Nanobody variants against ribosomal protein S8

The target is 30S ribosomal protein S8 from an unclassified Candidatus Micrarchaeota, possibly one domain of it: MADLFADMLNVVKTSERANKRECFVRRSALILLVLKLLQENNYVGDIEIVDESKGGKVKVALLSRINDCSVIKPRMSVKVTAWPEYESLYLPAPTVGLLIVSTPAGVITNRAAREKKIGGRLLAYVY

The starting nanobody, numbered sequentially along its chain like the target, is: QVQLQESGGGLVQAGGSLRLSCAASGRTDGILVMGWFRQAPGKEREFVAAVGWLGGGTYNADSVKGRFTISRDNAKNTVSLQMNSLKPEDTAVYYCAAEYFDDDSGELIDYWGQGTQVTVSS

A model of the two together, with the target as the first chain:
């Protein structure tokens, strides 16, 4: 697999569905930033870099708070006025879940992007 | 098609500071994240710090928290690593890395710089 980010989200999703208390994913800079964002939004628990060999692994504590998560492909640019449309496309209800987006303010949530009144490029959804 | 060039490495006494810079060129519009990794002789390459390409949140490895700060200069397409309170254990080749999303193939691609040597003398 060349797409470590997609693999990470799949491992988190399947581990949550198996009721595991933790999972291990490959390390990358993007994965770490996204996991931190998920932690800040109470979707995952502690994040620990373990085993630096062969690119390293990250241990993620699972909180049983993720029903589904996946990358969004193709990566689409969303103007600030279109957030409600794209949120309804990927999330099950208003105020449920979040979109992970790349913006001029960094890799942030759709809620933060709306608050800052900026658009962004869709990376993933989580709910 | 992304090129990364590190600068700022060198020899410094323990307790000192250095600032590394990484300039990105080429097709930079697909870059999502940039970071720093390091490799000491005889050891595996380890993660140091990461920041979103357009700014925002950062992540620092536990071994460098409180001492290293990663930051981004949007105007110059550069990412910097301010390294303070350097220890001999920080001696390594420091590599800049970028994670790039290629719209054509749909894949994430890692780009690496050539590395810059940091040597911390006791």
């Amino acid at each position: 697999m060349a797409d470590l980010f997609a693999d990470m989200l799949n491992v988190v999703k399947t581990s949550e569905r198996a009721n595991k208390r933790e999972c291990f994913v490959r390390r990358s800079a993007l994965i770490l930033l996204v996991l931190k964002l998920l932690q800040e939004n109470n979707y995952v628990g502690d994040i620990e870099i373990v085993d630096e060999s062969k690119g390293g692994k990250v241990k993620v504590a699972l909180l049983s708070r993720i029903n589904d998560c996946s990358v969004i492909k193709p990566r689409m640019s969303v103007k600030v006025t279109a957030w409600p449309e794209y949120e309804s496309l990927y999330l099950p209800a208003p105020t449920v879940g979040l979109l992970i987006v790349s913006t001029p303010a960094g890799v942030i949530t759709n809620r933060a992007a709306r608050e800052k009144k900026i658009g962004g490029r869709l990376l993933a959804y989580v709910y | 098609q992304v090129q990364l060039q590190e600068s700022g490495g060198g020899l410094v006494q323990a307790g000192g500071s250095l600032r590394l810079s990484c300039a990105a060129s080429g097709r930079t519009d697909g870059i999502l994240v940039m970071g720093w990794f390091r490799q000491a002789p005889g050891k595996e390459r380890e993660f140091v710090a990461a920041v979103g390409w357009l700014g925002g949140g950062t992540y620092n490895a536990d071994s460098v928290k409180g001492r290293f700060t990663i930051s981004r200069d949007n105007a110059k397409n550069t990412v910097s690593l301010q390294m303070n309170s350097l220890k001999p254990e920080d001696t390594a080749v420091y590599y800049c890395a970028a994670e790039y999303f290629d719209d054509d193939s749909g894949e994430l691609i890692d780009y690496w710089g050539q590395g810059t040597q940091v040597t911390v003398s006791s």

All structures and binding outcomes here are computed predictions, not measurements.

The first variant changes G to W at position 52, in the binder's CDR2, and is predicted to bind far more weakly than the starting design. The glycine only grazes L33 on a target helix, and with tryptophan there the model finds no reliable pose. A large ring probably cannot fit where the backbone lies so near the target. The starting design remains the incumbent.

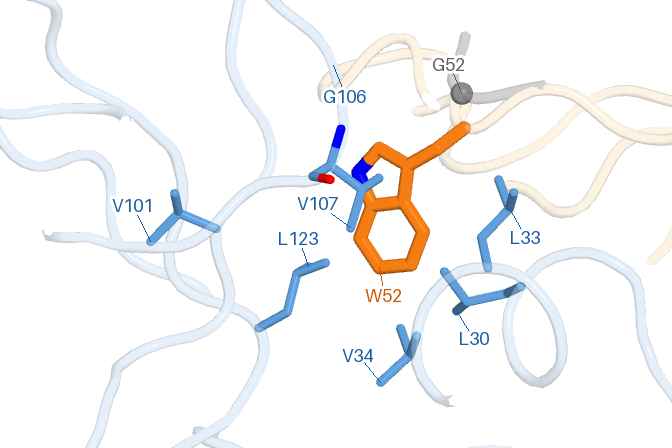
G to W at position 52, laid onto the earlier pose near target L30, L33 and V107, with the old side chain gray, the new one orange and target residues blue. Throughout, dashed lines are the polar contacts of just the one model drawn; a bond that most other predictions lack is treated as absent in the text.

In CDR1, G to N at position 30 is predicted to be neutral. The glycine lightly touches target R75 and R121, and the asparagine hydrogen-bonds to both, while binder E99 stops packing against target L30. Exposed arginines already bond well with water, which may be why the new bonds bring no net gain. The mutation is not kept.

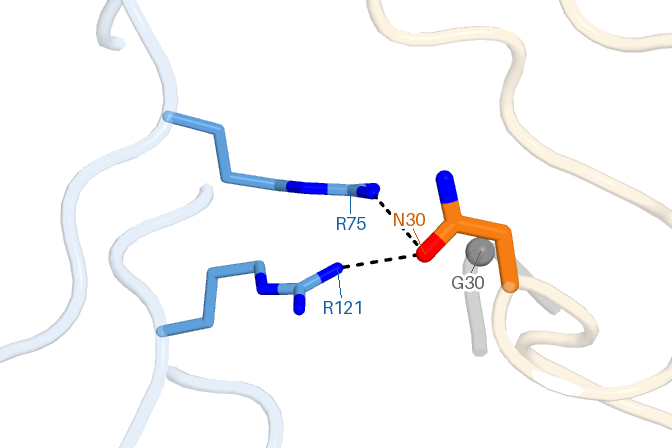
G to N at position 30, with target R75 and R121.

Changing Y to M at position 59, in CDR2, makes binding much less likely, by the model. The tyrosine rests against L32 and K36 on the target helix, and the methionine variant cannot be docked with confidence. A flat, rigid ring plausibly covers the leucine and the lysine's aliphatic stem in a way that a flexible chain cannot. Y59 stays.

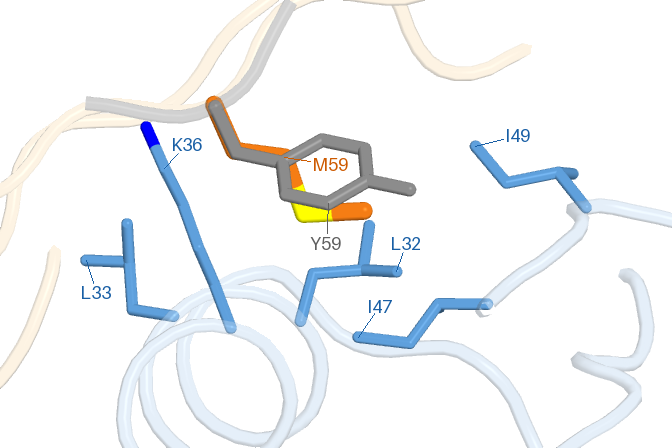
Y to M at position 59, laid onto the earlier pose beside target L32, K36 and I47.

L to M at position 54, also in CDR2, is predicted to be strongly deleterious. The leucine lies against target T103 and P104, whereas the methionine variant has no dependable placement. The old contacts do not explain so large an effect from swapping one hydrophobic side chain for another, and the incumbent stands.

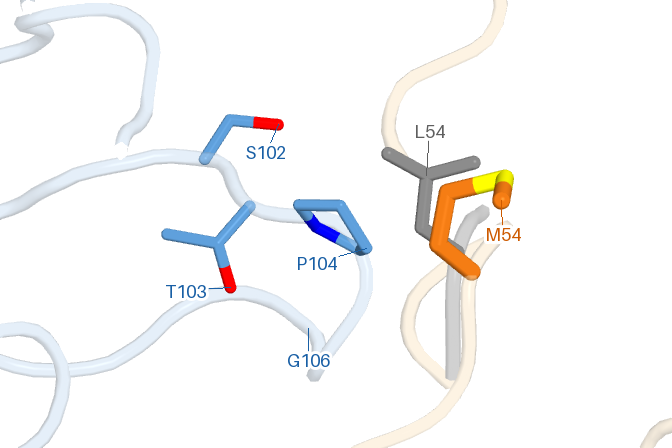
L to M at position 54, with target S102, T103, P104 and G106.

E to S at position 99, in CDR3, is predicted to weaken binding. The glutamate hydrogen-bonds to target S28 and to the backbone of A29 and L30, and it packs against this stretch too. Serine merely brushes L30. Binder Y59 gains a hydrogen bond to the backbone of target I47, and binder E44 shifts from target S53 to E52, but these do not compensate. The carboxylate appears to cap the start of the target helix, where free backbone NH groups suit a negative charge, and serine is probably too short to do so. E99 is retained.

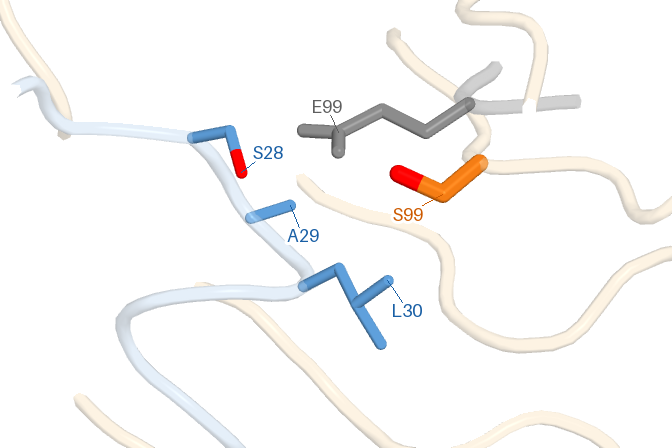
E to S at position 99, with target S28, A29 and L30.

With F to Q at position 101, in CDR3, predicted binding is essentially unchanged. Glutamine keeps both the backbone hydrogen bond to target R75 and the packing against it, which suggests that neither needs an aromatic ring. In the framework, binder F37 loses its contact with target R27, and binder E46 its packing with target E52. The incumbent keeps its phenylalanine.

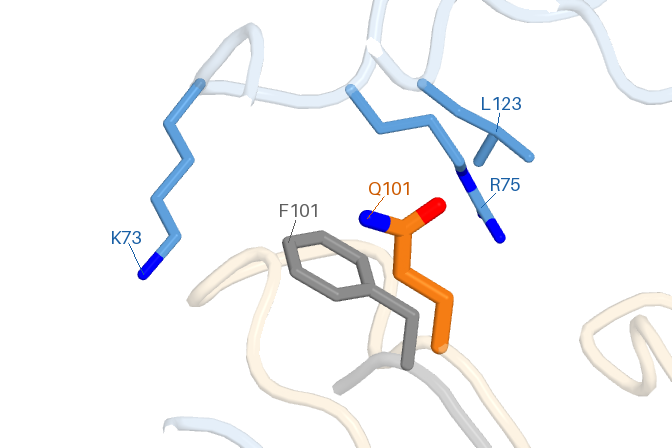
F to Q at position 101, with target K73, R75 and L123.

The variant with L to G at position 54 is predicted to bind more tightly. Where leucine presses on target T103 and P104, glycine skims the stretch from T103 to G106. Elsewhere, binder D103 loses its salt bridge to target R75, binder E99 its packing on S28 and binder L108 its packing on L30. These losses do not explain a gain, but glycine may let CDR2 sit more comfortably beside the target loop. This variant becomes the incumbent.

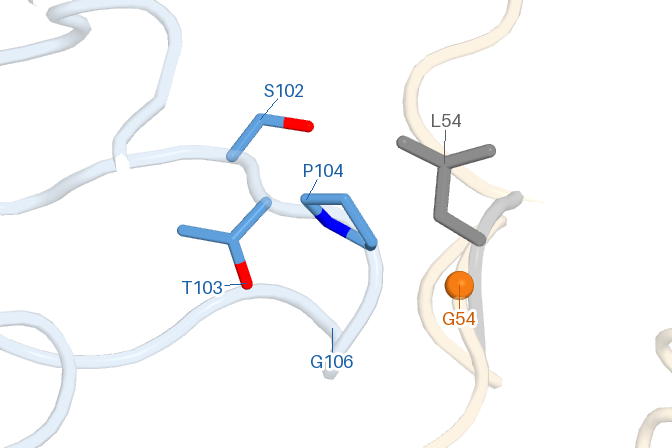
L to G at position 54, with target S102, T103, P104 and G106.

D to N at position 103, in CDR3, has no clear effect on predicted binding. In the incumbent the aspartate forms a salt bridge with target R121, which the uncharged asparagine only just reaches. The charge pair seems to contribute little, and the mutation is not carried forward.

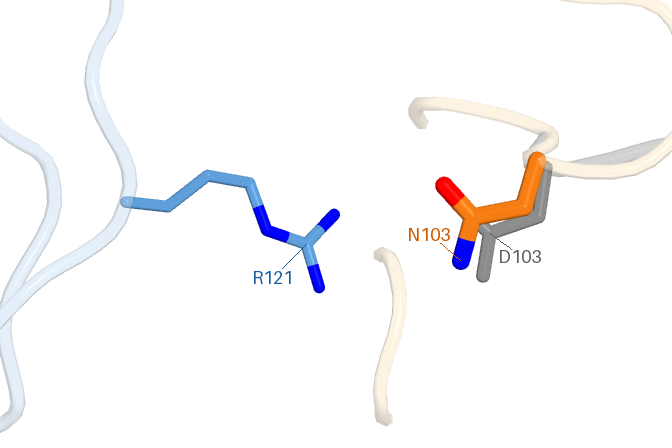
D to N at position 103, with target R121.

Mutating L to W at position 32, in the binder's CDR1, is predicted to weaken binding sharply. The leucine makes light contact with target L30, S102, V107, R121 and L123, and tryptophan leaves the model without a trustworthy complex. Those loose contacts probably mark an enclosed space with too little room for an indole ring. The leucine stays.

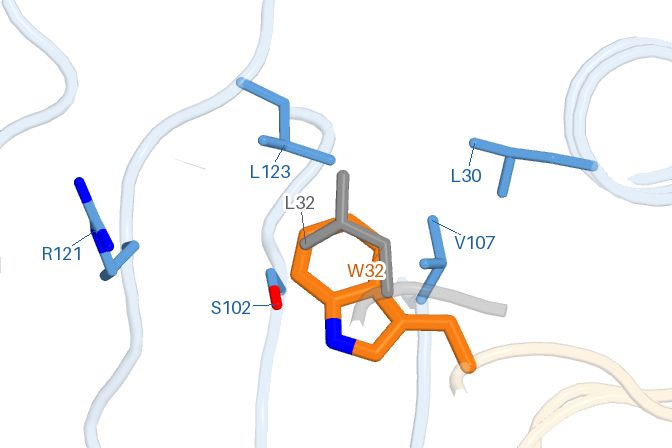
L to W at position 32, with target L30, S102, V107, R121 and L123.

G to R at position 54 is predicted to be neutral. Like glycine, arginine only brushes target P104, A105 and G106. Binder Y59 gains a hydrogen bond to the backbone of target I47, and binder L108 regains its packing on target L30. Size alone therefore seems not to govern this position, perhaps because a long, charged side chain can turn toward solvent. The incumbent keeps G54.

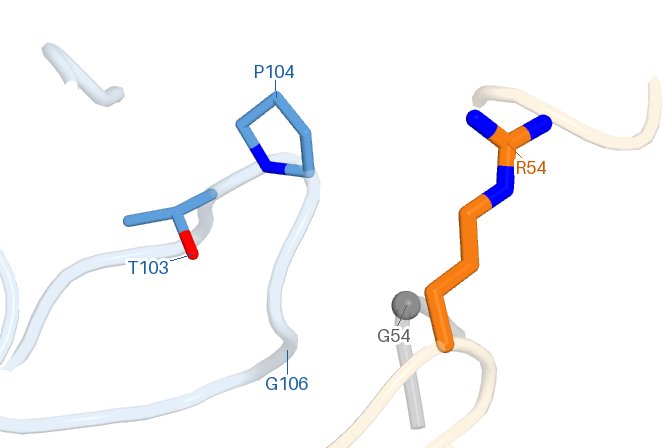
G to R at position 54, with target T103, P104 and G106.

Replacing G with Y at position 57, in CDR2, leaves the model's estimate of binding about where it was. The glycine is in marginal contact with target L33, while the tyrosine reaches out to lie against L37 and E40. There appears to be room for a ring here but little reward for it, and the mutation is set aside.

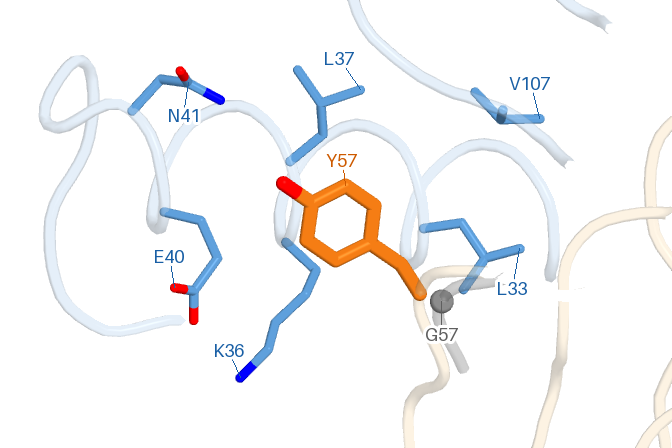
G to Y at position 57, with target L33, K36, L37 and E40.

D to S at position 110, in CDR3, is predicted to be beneficial. Neither residue makes a lasting contact with the target, so the effect is presumably indirect. Binder F101 now settles against target F5 and L30, binder E99 recovers its packing on S28, and binder D103 gives up its salt bridge to R121. Removing a charge from this acidic loop may let it adopt a shape that better covers the hydrophobic patch. This variant, carrying G54 and S110, is the new incumbent.

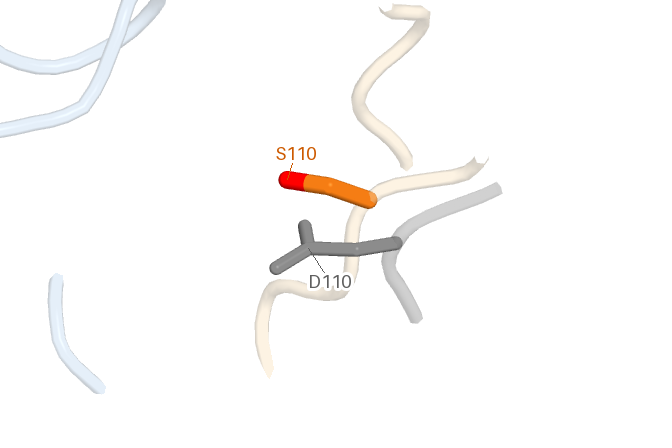
D to S at position 110, with no target residue close enough to be drawn.

The variant with G to L at position 106, in the binder's CDR3, is less likely to bind, by the model. The glycine backbone hydrogen-bonds to target R75 in the incumbent, whereas leucine loses that bond and only grazes K73. Binder D103 regains its salt bridge to R121, but binder F37, E44 and A50 lose their packing against target R27, E52 and L33, respectively. Glycine probably permits a backbone turn that leucine disfavors, with effects that spread across the interface. The glycine stays.

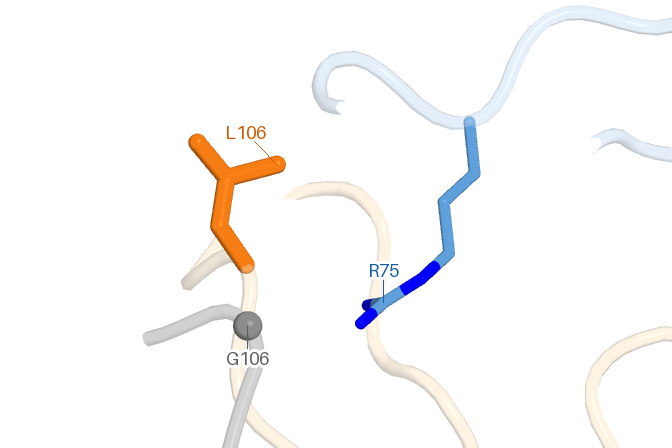
G to L at position 106, with target R75.

V to Y at position 33, in CDR1, is predicted to be severely deleterious. The valine nestles against A29, L30 and L33 on the target helix, and no convincing pose emerges with tyrosine. A small hydrophobic side chain seems to fill this space already, so the ring would likely force the two proteins apart. V33 is retained.

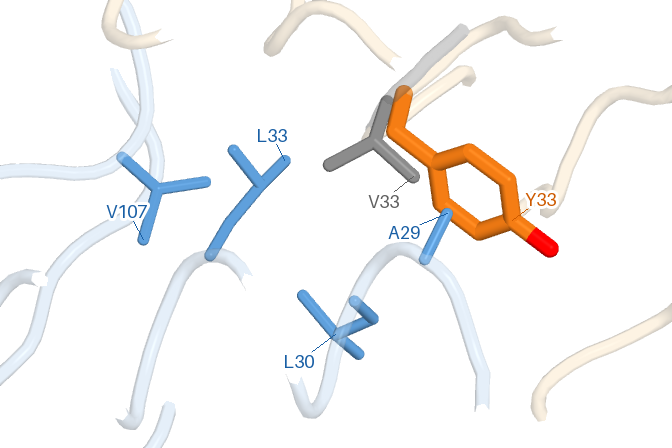
V to Y at position 33, with target A29, L30, L33 and V107.

For G to I at position 54, the prediction is much weaker binding. Isoleucine presses on target P104, replacing glycine's light touch along the loop, and binder G56 gains a backbone hydrogen bond with target A105. Meanwhile binder F47 loses contact with target A29, and binder E107 with M1. Packing against the proline may shift the nanobody at the expense of its fit elsewhere. The incumbent is unchanged.

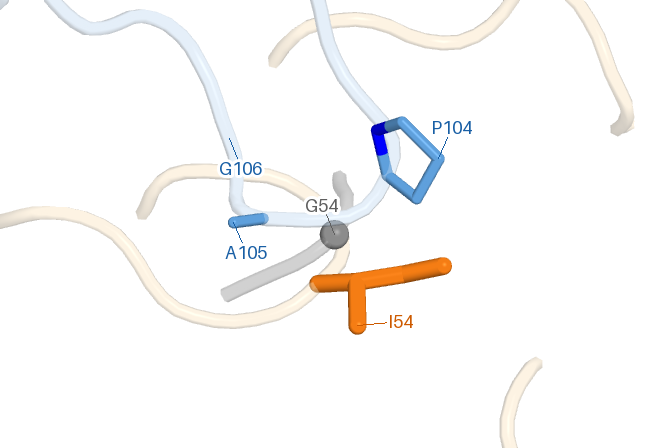
G to I at position 54, with target P104, A105 and G106.

F to N at position 101 makes no appreciable difference to predicted binding. Asparagine gives up the ring's contacts with target F5 and L30 but still lies against R75 and hydrogen-bonds to it. Other contacts rearrange: binder E99 trades packing on target S28 for L30, D103 pairs with target R121 and L108 meets target R75, while binder L32 and E107 lose packing. As with glutamine, staying in touch with R75 may be enough. The mutation is not adopted.

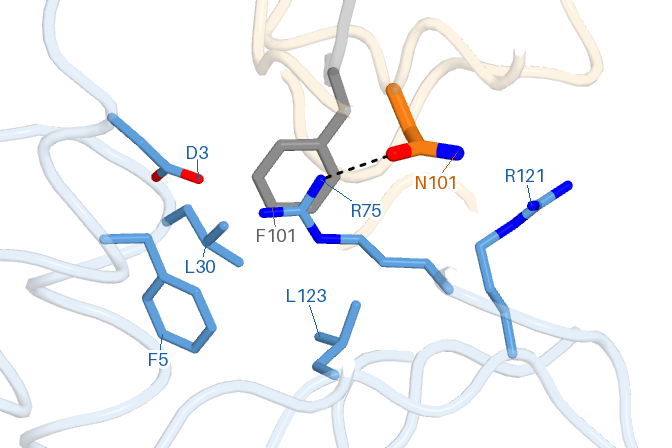
F to N at position 101, with target F5, L30, R75 and R121.

G to L at position 54, which restores the original residue, is predicted to weaken binding. As with isoleucine, the side chain leans on target P104, binder G56 bonds to the backbone of target A105, and binder F47 loses its contact with target A29. Leucine, isoleucine and methionine all fare poorly next to glycine while arginine does not, which suggests that hydrophobic bulk is the problem here. G54 stays.

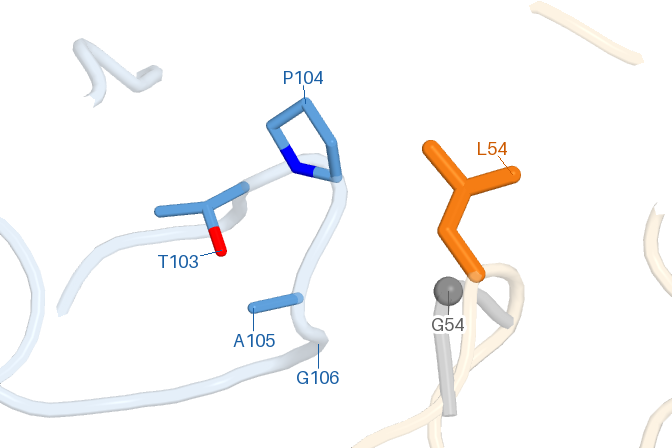
G to L at position 54, with target T103, P104, A105 and G106.

T to S at position 58, in CDR2, is predicted to be neutral. Both residues hydrogen-bond to target K36 through their backbone, so the threonine methyl group appears dispensable, although binder A50 loses its packing on target L33. The incumbent is retained.

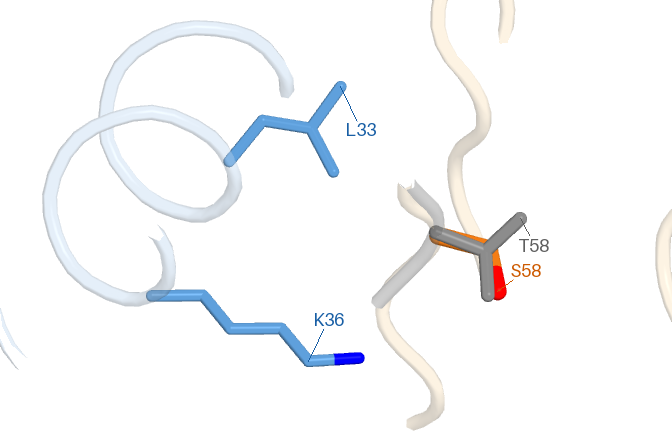
T to S at position 58, with target L33 and K36.

The best design overall carries L to G at position 54 and D to S at position 110. It has a confidently modelled interface and is predicted to bind far more tightly than the starting design. Its sequence is: QVQLQESGGGLVQAGGSLRLSCAASGRTDGILVMGWFRQAPGKEREFVAAVGWGGGGTYNADSVKGRFTISRDNAKNTVSLQMNSLKPEDTAVYYCAAEYFDDDSGELISYWGQGTQVTVSS

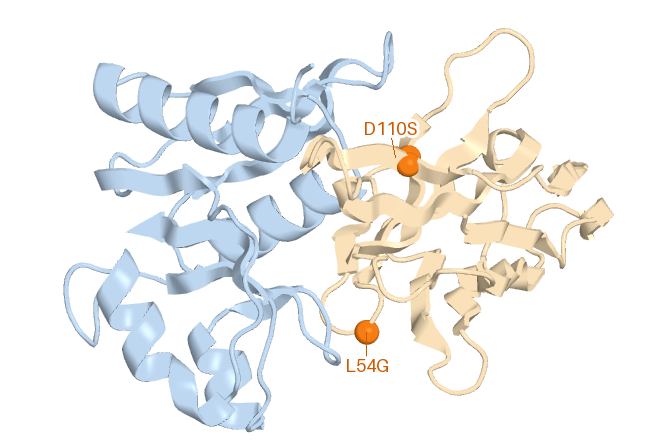
The whole final complex, with the target pale blue, the binder pale orange and the side chains that differ from the start as orange spheres.

The predictions favor a binder that fits closely around the target helix bearing A29, L30, L32, L33 and K36. That fit draws on a compact hydrophobic side chain at binder position 33, leucine at 32, an aromatic ring at 59, and glutamate at 99 to meet target S28 and the exposed backbone at the start of the helix. Framework F47 also covers target R27, A29, L32 and I49, and F37 touches R27, although neither binder position was varied.

Around this core, the predictions favor glycine at binder positions 52 and 106, glycine or arginine at 54, and serine over aspartate at 110. Positions 30, 57, 58, 101 and 103 tolerate the substitutions tried, and extra hydrogen bonds to the target's arginines bring no clear predicted gain. The changes to avoid, by the model, are large rings at binder positions 32, 33 and 52, hydrophobic bulk at 54 and 106, and loss of the tyrosine ring at 59 or the carboxylate at 99.